Nanobody recognition of an actinomycete carrier domain

A surface that mixes charged side chains, small hydrophobic groups and exposed backbone sets a binder a difficult chemical problem. Covering the nonpolar parts also strips water from their polar neighbours, which then need new partners. The site considered here, formed by helices and loops of a carrier domain-containing protein from Actinomycetes, is such a surface, and the binder is a nanobody. Structures and binding outcomes alike are computer predictions, not measurements.

Target sequence: MAAQELITLQDIVRALRAAAGAGDGADLDGDVADVTFGELGYDSIAVLETIGALEREYGFSLGDEAVQEAQTPGQLLRLVAEATGSVAGLAA

Starting nanobody sequence: QVQLQESGGGLVQPGGSLRLSCAASGFTFSDYSMSWVRQAPGEGREWVSSISDSIGRTYYADSVKGRFTIARDNVKNTLYLLMDSLKSDDTAVYYCARLDFEGNDYFYSYWGQGTQVTVSS

Folding the sequences together gives this model.
């Protein structure tokens, strides 16, 4: 059995940068876990593209209702952790 | 002190059912997402199921979908795993674990001692 891949907040940030150029002027280098996607300059389409990219890269699905609940990168990471078991303690 | 204590494991025949319980104490249970993780002999730990802290949203590993049900009772501070249609591949020690956020990552920081489930004919 292959080891489960750890998904981190930095993976979320990387996907945000890749999914849309709308990040121009956004401070993704700081502590963004509790900053809303809107405050970061991302609209709902860019957020959906980000989530889709993560789902494709890591092979999971969050479901439509769960996607609507994530308003910050930290909330999105929480949903991913719940849906995949991709947490630091397990991966070690 | 955070404590998690599993119970309800045992020996069961293929196709049988078991209900596991995890008694939680020392923290506000309803504030935390919880998971079941299992470890079969000679294998690494395998995530089985999670339940969220807020609305009770549930997720399952593909290997158990349709057969296992996670549930929580926030009044009794107890996590459950209802296991139906058990197979020999489900033989493992089952742990409940609390999902914690530290820094920018999620961890299973607290685990129970585990309860053995053995499925054999």
């Amino acid at each position: 059995m292959a080891a489960q891949e750890l998904i981190t907040l930095q993976d979320i940030v990387r996907a945000l940068r890749a999914a849309a150029g709308a990040g121009d002027g956004a401070d993704l280098d700081g502590d963004v876990a509790d900053v809303t996607f809107g405050e970061l300059g991302y609209d709902s389409i860019a957020v959906l593209e980000t989530i889709g990219a993560l789902e494709r890269e890591y092979g999971f699905s969050l479901g439509d209702e769960a996607v609507q609940e994530a308003q910050t990168p930290g909330q999105l990471l929480r949903l991913v952790a719940e849906a995949t078991g991709s947490v630091a303690g397990l991966a070690a | 002190q955070v404590q998690l204590q599993e119970s309800g494991g045992g020996l069961v025949q293929p196709g049988g059912s078991l209900r596991l319980s995890c008694a939680a104490s020392g923290f506000t249970f309803s504030d935390y997402s919880m998971s079941w993780v299992r470890q079969a002999p000679g294998e690494g730990r395998e995530w089985v199921s999670s339940i969220s802290d807020s609305i009770g949203r549930t997720y399952y590993a593909d290997s158990v979908k349709g057969r296992f049900t996670i549930a929580r009772d926030n009044v009794k501070n107890t996590l459950y795993l209802l296991m139906d249609s058990l197979k020999s591949d489900d033989t493992a020690v089952y742990y409940c674990a609390r999902l914690d956020f530290e820094g920018n990552d999620y961890f299973y920081s607290y685990w129970g001692q585990g309860t053995q489930v053995t499925v054999s004919s």

Residues are numbered sequentially along each chain, without an antibody numbering scheme. In the starting complex, the binder's CDR1 and CDR2 loops face the target's helices: S33 and S50 hydrogen-bond to target E82, while D53 and R57 form salt bridges with target R78 and E69, respectively. CDR3 reaches from target T8 and L9 to the loop carrying V87, A88 and L90, and framework residues also meet L90. This design is the first baseline. Each variant is built on the current baseline and replaces it only by ranking higher.

The first design carries N104G in CDR3 and ranks about level with the baseline. The asparagine rests against target L9, whereas glycine only grazes L9 and L77. The side-chain contact therefore appears to contribute little in this setting, and N104 stays.

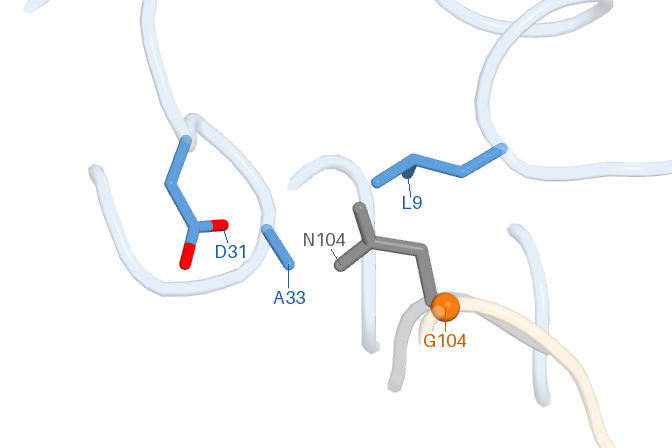
N104G beside target L9, D31 and A33, with the old side chain in gray, the new residue in orange and target residues in blue. Each close-up shows one of several predicted models, with close polar atoms joined by dashes; the discussion ignores those that don't recur across predictions.

The pair S52G/Y106R gives a far poorer predicted binder. In the baseline, S52 just brushes target E82, but Y106 lies against L77, R78 and A81 and shares a backbone hydrogen bond with A88. The variant cannot be placed reliably on the target. Replacing an aromatic ring with a positive charge beside target R78 is a plausible cause, although the glycine may also contribute.

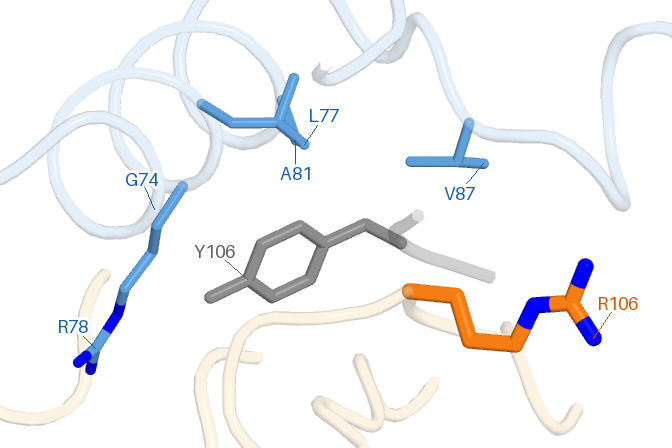
Y106R laid onto the earlier design's pose, among target G74, L77, R78, A81 and V87.

With D105G/F107R, both in CDR3, the design ranks higher. D105 contacts target T8, while the glycine that replaces it only skims L77. Arginine at 107 lies against target A88, as phenylalanine does. Their neighbours also adjust: binder N104 moves from target L9 to T8, Y106 gains contact with V87, and Y108 forms a backbone hydrogen bond with A88. The loop may be settling more closely against the target, and its more positive charge may suit this acidic protein. Neither edit can be credited alone, and both enter the baseline.

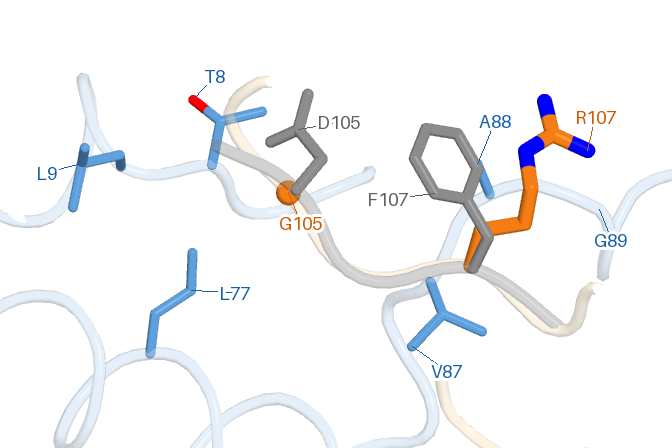
D105G/F107R with target T8, L9, L77, V87, A88 and G89.

S33Y/R57S, spanning CDR1 and CDR2, makes a better predicted binder. Position 33 gives up its hydrogen bond to target E82 and sets a tyrosine against R78, an arrangement that suits the flat end and long stem of arginine. At 57, a serine hydrogen bond replaces the salt bridge to target E69. Meanwhile, target E82 gains hydrogen bonds from binder S35 and W47. W47 leaves target T84 and G85, and S50 loses its bond to the E82 backbone. Losing a salt bridge is thus compatible with a predicted gain when the surrounding contacts reorganize. Both edits are carried forward.

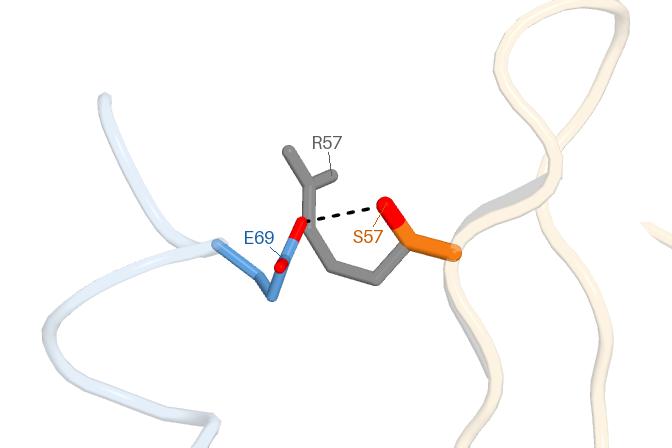
R57S beside target E69, with the old binder laid onto the new pose.

The single edit R107L ranks far lower. The baseline arginine contacts target A88, and leucine might seem a natural partner for alanine, yet the variant has no dependable modelled placement. Arginine apparently supplies something that a branched hydrocarbon cannot, though its one contact does not reveal what.

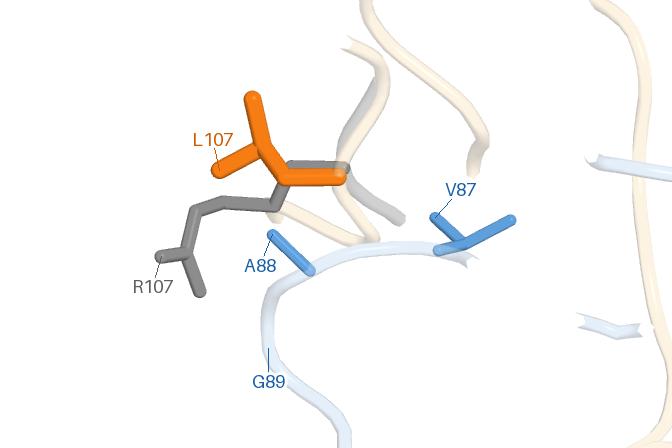
R107L next to target V87, A88 and G89.

Y33S restores the starting serine and yields a poorer predicted binder. The contact with target R78 is lost, serine again hydrogen-bonds to E82, and the pose shifts. Binder S35 and W47 lose their bonds to E82, W47 returns to target T84 and G85, and S50 regains its bond to the E82 backbone. Because S57 is still present, this design isolates the tyrosine as beneficial and ties the rearrangement around E82 to it. Y33 is retained.

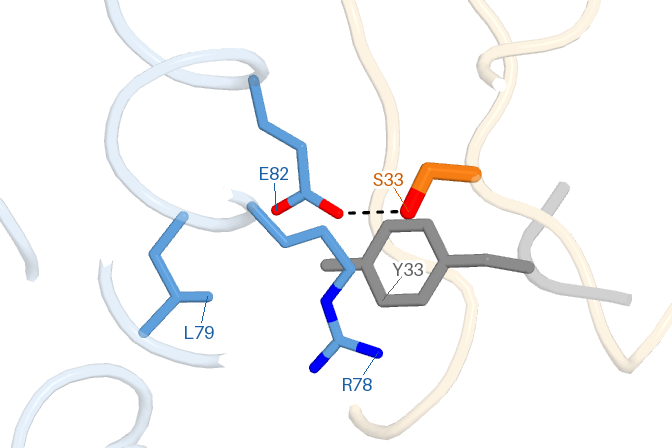
Y33S with target R78, L79 and E82.

The design bearing R107W/Y108K ranks far below the baseline. Alongside the contact of R107 with target A88, the baseline Y108 hydrogen-bonds to E82, lies against E82, V87 and L90, and pairs its backbone with A88. No trustworthy complex emerges for the variant. Lysine could in principle pair with glutamate, but it lacks a ring to cover the hydrophobic residues. The simultaneous loss of arginine prevents assigning the decline to either edit.

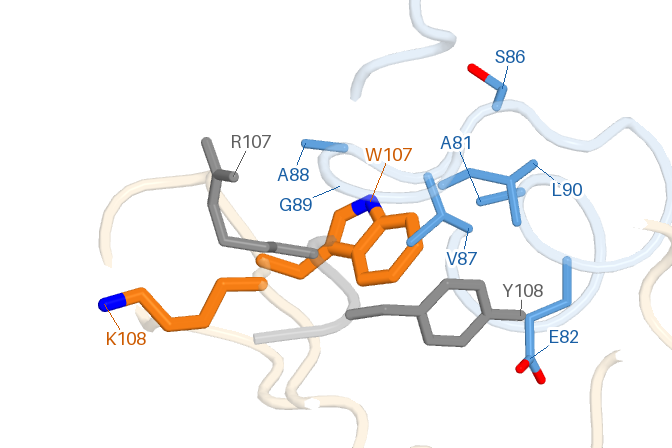
R107W/Y108K laid onto the earlier design's pose, near target E82, V87, A88 and L90.

R107M is a far poorer predicted binder. Methionine is long and flexible, like arginine, and it preserves the contact with target A88, so the contacts do not explain the result. Taken with leucine, it suggests that arginine's charge or polar tip matters, perhaps through longer-range attraction to the acidic target or through the shape of CDR3.

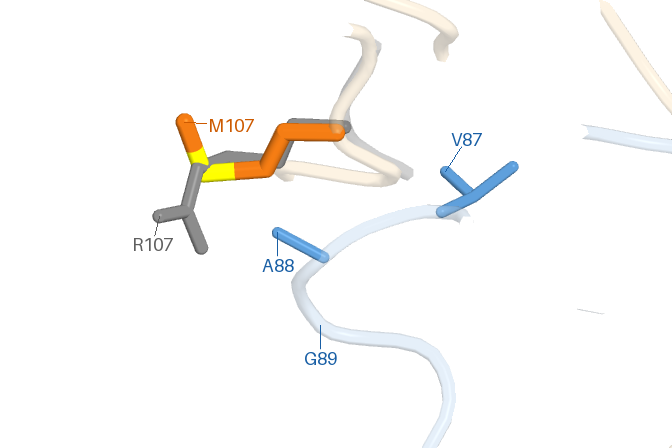
R107M beside target V87, A88 and G89.

Combining edits in CDR2 and CDR3, T58R/R107P ranks much lower. T58 has no persistent contact with the target, R107 meets A88, and the variant's position is too uncertain to assign new contacts. Proline restricts the backbone and could disturb the flanking Y106 and Y108, both bonded to target A88. Whatever the cause, adding an arginine at 58 does not make up for this change at 107.

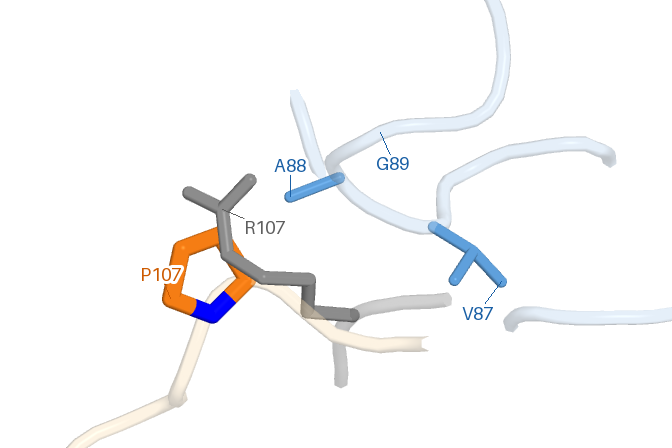
R107P laid onto the earlier design's pose, by target V87, A88 and G89.

R107Y/Y108N produces a much poorer predicted binder. The baseline contacts with target E82, V87, A88 and L90 give way to an unresolved binding mode. Asparagine can form hydrogen bonds, but it is probably too short to span the surface that Y108 covers. Either substitution, or both, could account for the fall.

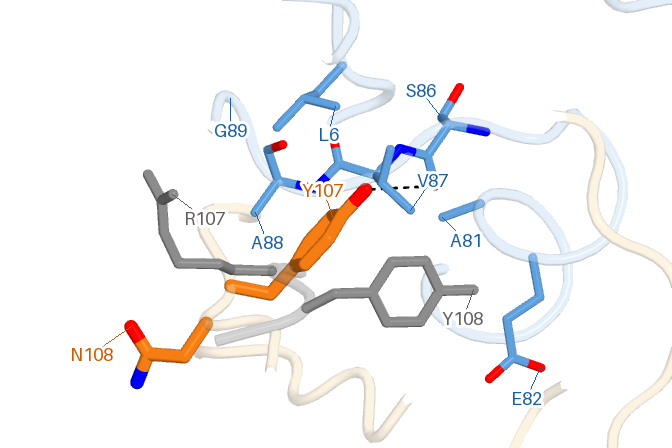
R107Y/Y108N with target L6, A81, E82 and the loop from S86 to G89.

Elsewhere in CDR3, F101M leaves the ranking essentially unchanged. Phenylalanine and methionine both rest against target A33, which suggests that this small nonpolar contact does not require an aromatic ring. The baseline keeps F101.

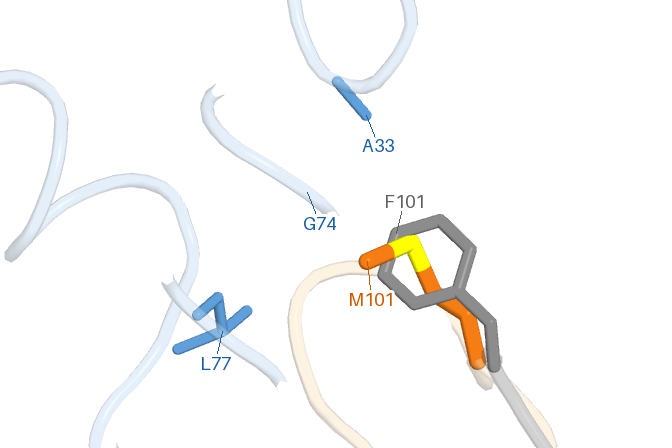
F101M near target A33, G74 and L77.

The Y33F/R107Y design ranks far lower. In the baseline these positions meet target R78 and A88, respectively, but the variant settles into no reliable arrangement. Phenylalanine preserves the ring at 33, and replacing R107 is already costly in single edits, so position 107 is the likelier cause. The value of the Y33 hydroxyl remains unknown.

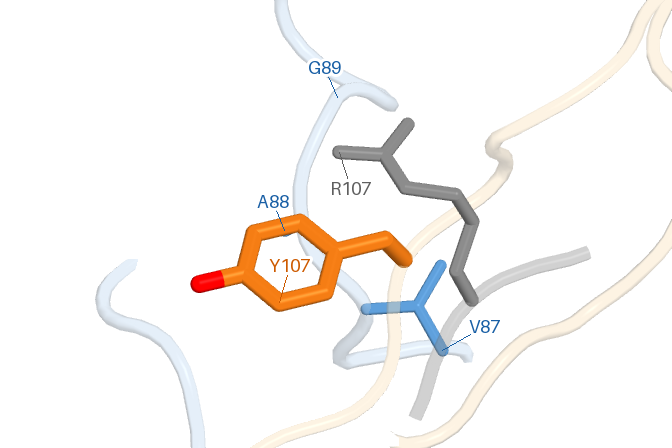
R107Y alongside target V87, A88 and G89.

With S57N/Y108L, the nanobody is a far poorer predicted binder. The edits replace the serine bonded to target E69 and the tyrosine bonded to E82, and the resulting interface cannot be modelled with confidence. Leucine is chemically suited to target V87 and L90 but offers no side-chain hydrogen bond to E82. Here the decline occurs with R107 intact, which points toward Y108 without excluding an effect at 57.

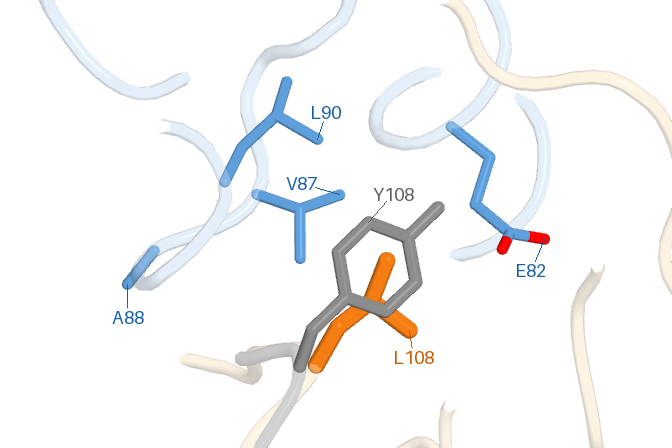
Y108L laid onto the earlier design's pose, among target E82, V87, A88 and L90.

G103F/Y108F ranks far beneath the baseline. Before the edits, G103 makes only glancing contact with target L9 and Y108 hydrogen-bonds to E82; afterward, the binder's placement is uncertain. Phenylalanine at 108 keeps the ring and removes just the hydroxyl, so the result is consistent with that bond mattering. However, a bulky residue in place of glycine at 103 could equally crowd or reshape the loop.

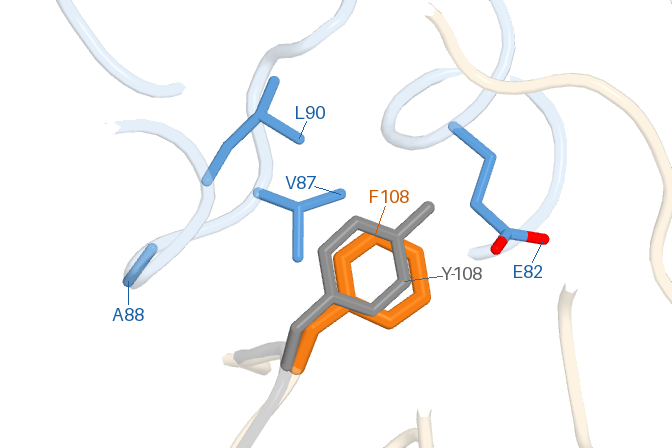
Y108F laid onto the earlier design's pose, with target E82, V87, A88 and L90.

The combination N104G/R107Y makes a much poorer predicted binder. In the current baseline, N104 shares a backbone hydrogen bond with target L9 while R107 touches A88, and the variant offers no credible pose for comparison. Glycine can still form backbone bonds and has little effect in the starting design. The loss of arginine is again the stronger suspect, although position 104 now has different contacts.

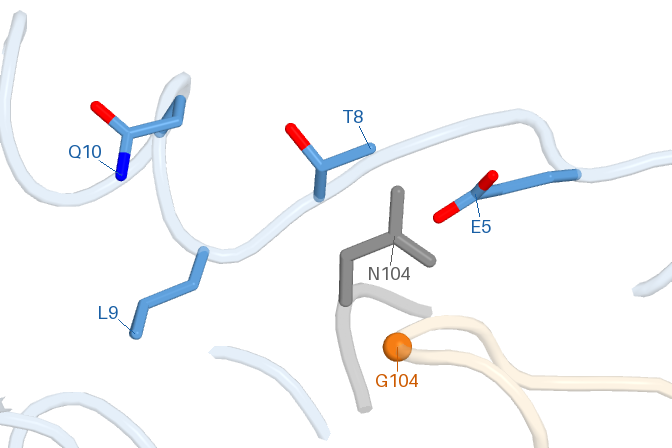
N104G near target E5, T8, L9 and Q10.

G105A adds a methyl group to CDR3, and the design ranks higher. Glycine lightly touches only target L77, whereas alanine also brushes L6, I7 and T8. These contacts are faint, so the explanation is tentative: the methyl may occupy a small gap or steady the loop, without restoring the negative charge of the starting aspartate. The edit is kept.

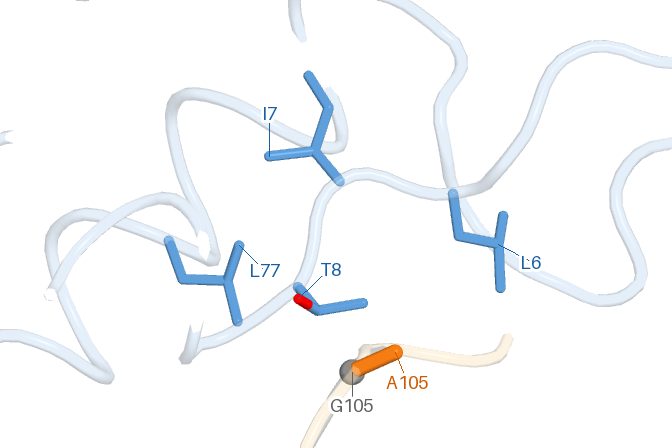
G105A among target L6, I7, T8 and L77.

The best design of the series therefore carries S33Y/R57S/D105A/F107R relative to the start. It is a far better predicted binder than the starting nanobody, and its interface is modelled with confidence.

Final nanobody sequence: QVQLQESGGGLVQPGGSLRLSCAASGFTFSDYYMSWVRQAPGEGREWVSSISDSIGSTYYADSVKGRFTIARDNVKNTLYLLMDSLKSDDTAVYYCARLDFEGNAYRYSYWGQGTQVTVSS

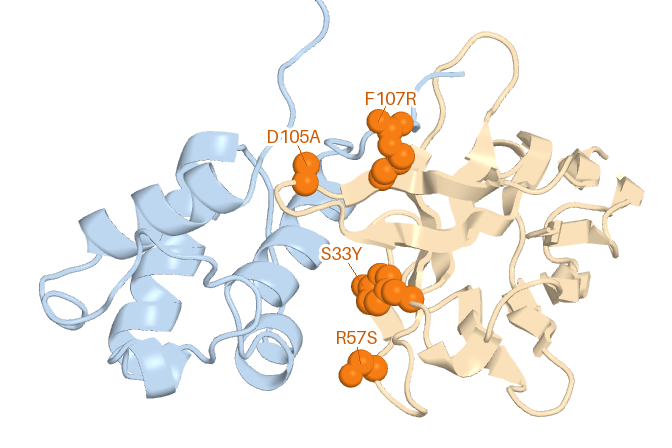
The whole final complex, with the target in pale blue, the binder in pale orange and side chains that differ from the start as orange spheres.

The predictions favor a binder that surrounds target E82 with hydrogen-bond donors, covers R78 with aromatic side chains and pairs CDR3 backbone with the loop at A88. Binder S35, W47, S50 and Y108 supply the bonds to E82. Tyrosine is preferred to serine at 33, where it meets target R78. Binder Y106 covers target L77 and R78 and bonds to the G74 backbone, Y108 covers V87 and L90, and both pair with A88. Binder L99 contacts target R78, E82 and V87, while framework R45 and W111 lie against L90.

At binder position 107 the predictions favor arginine, although no salt bridge accounts for the preference. Alanine is favored over glycine at 105, and serine at 57 provides a polar partner for target E69, though its separate contribution is untested. Position 101 accepts either phenylalanine or methionine, and 104 tolerates glycine at least in the starting design. The clearest change to avoid is exchanging R107 for a hydrophobic residue. Y106 and Y108 are also best preserved, since every design that replaces either ranks far lower, albeit always with a second edit present.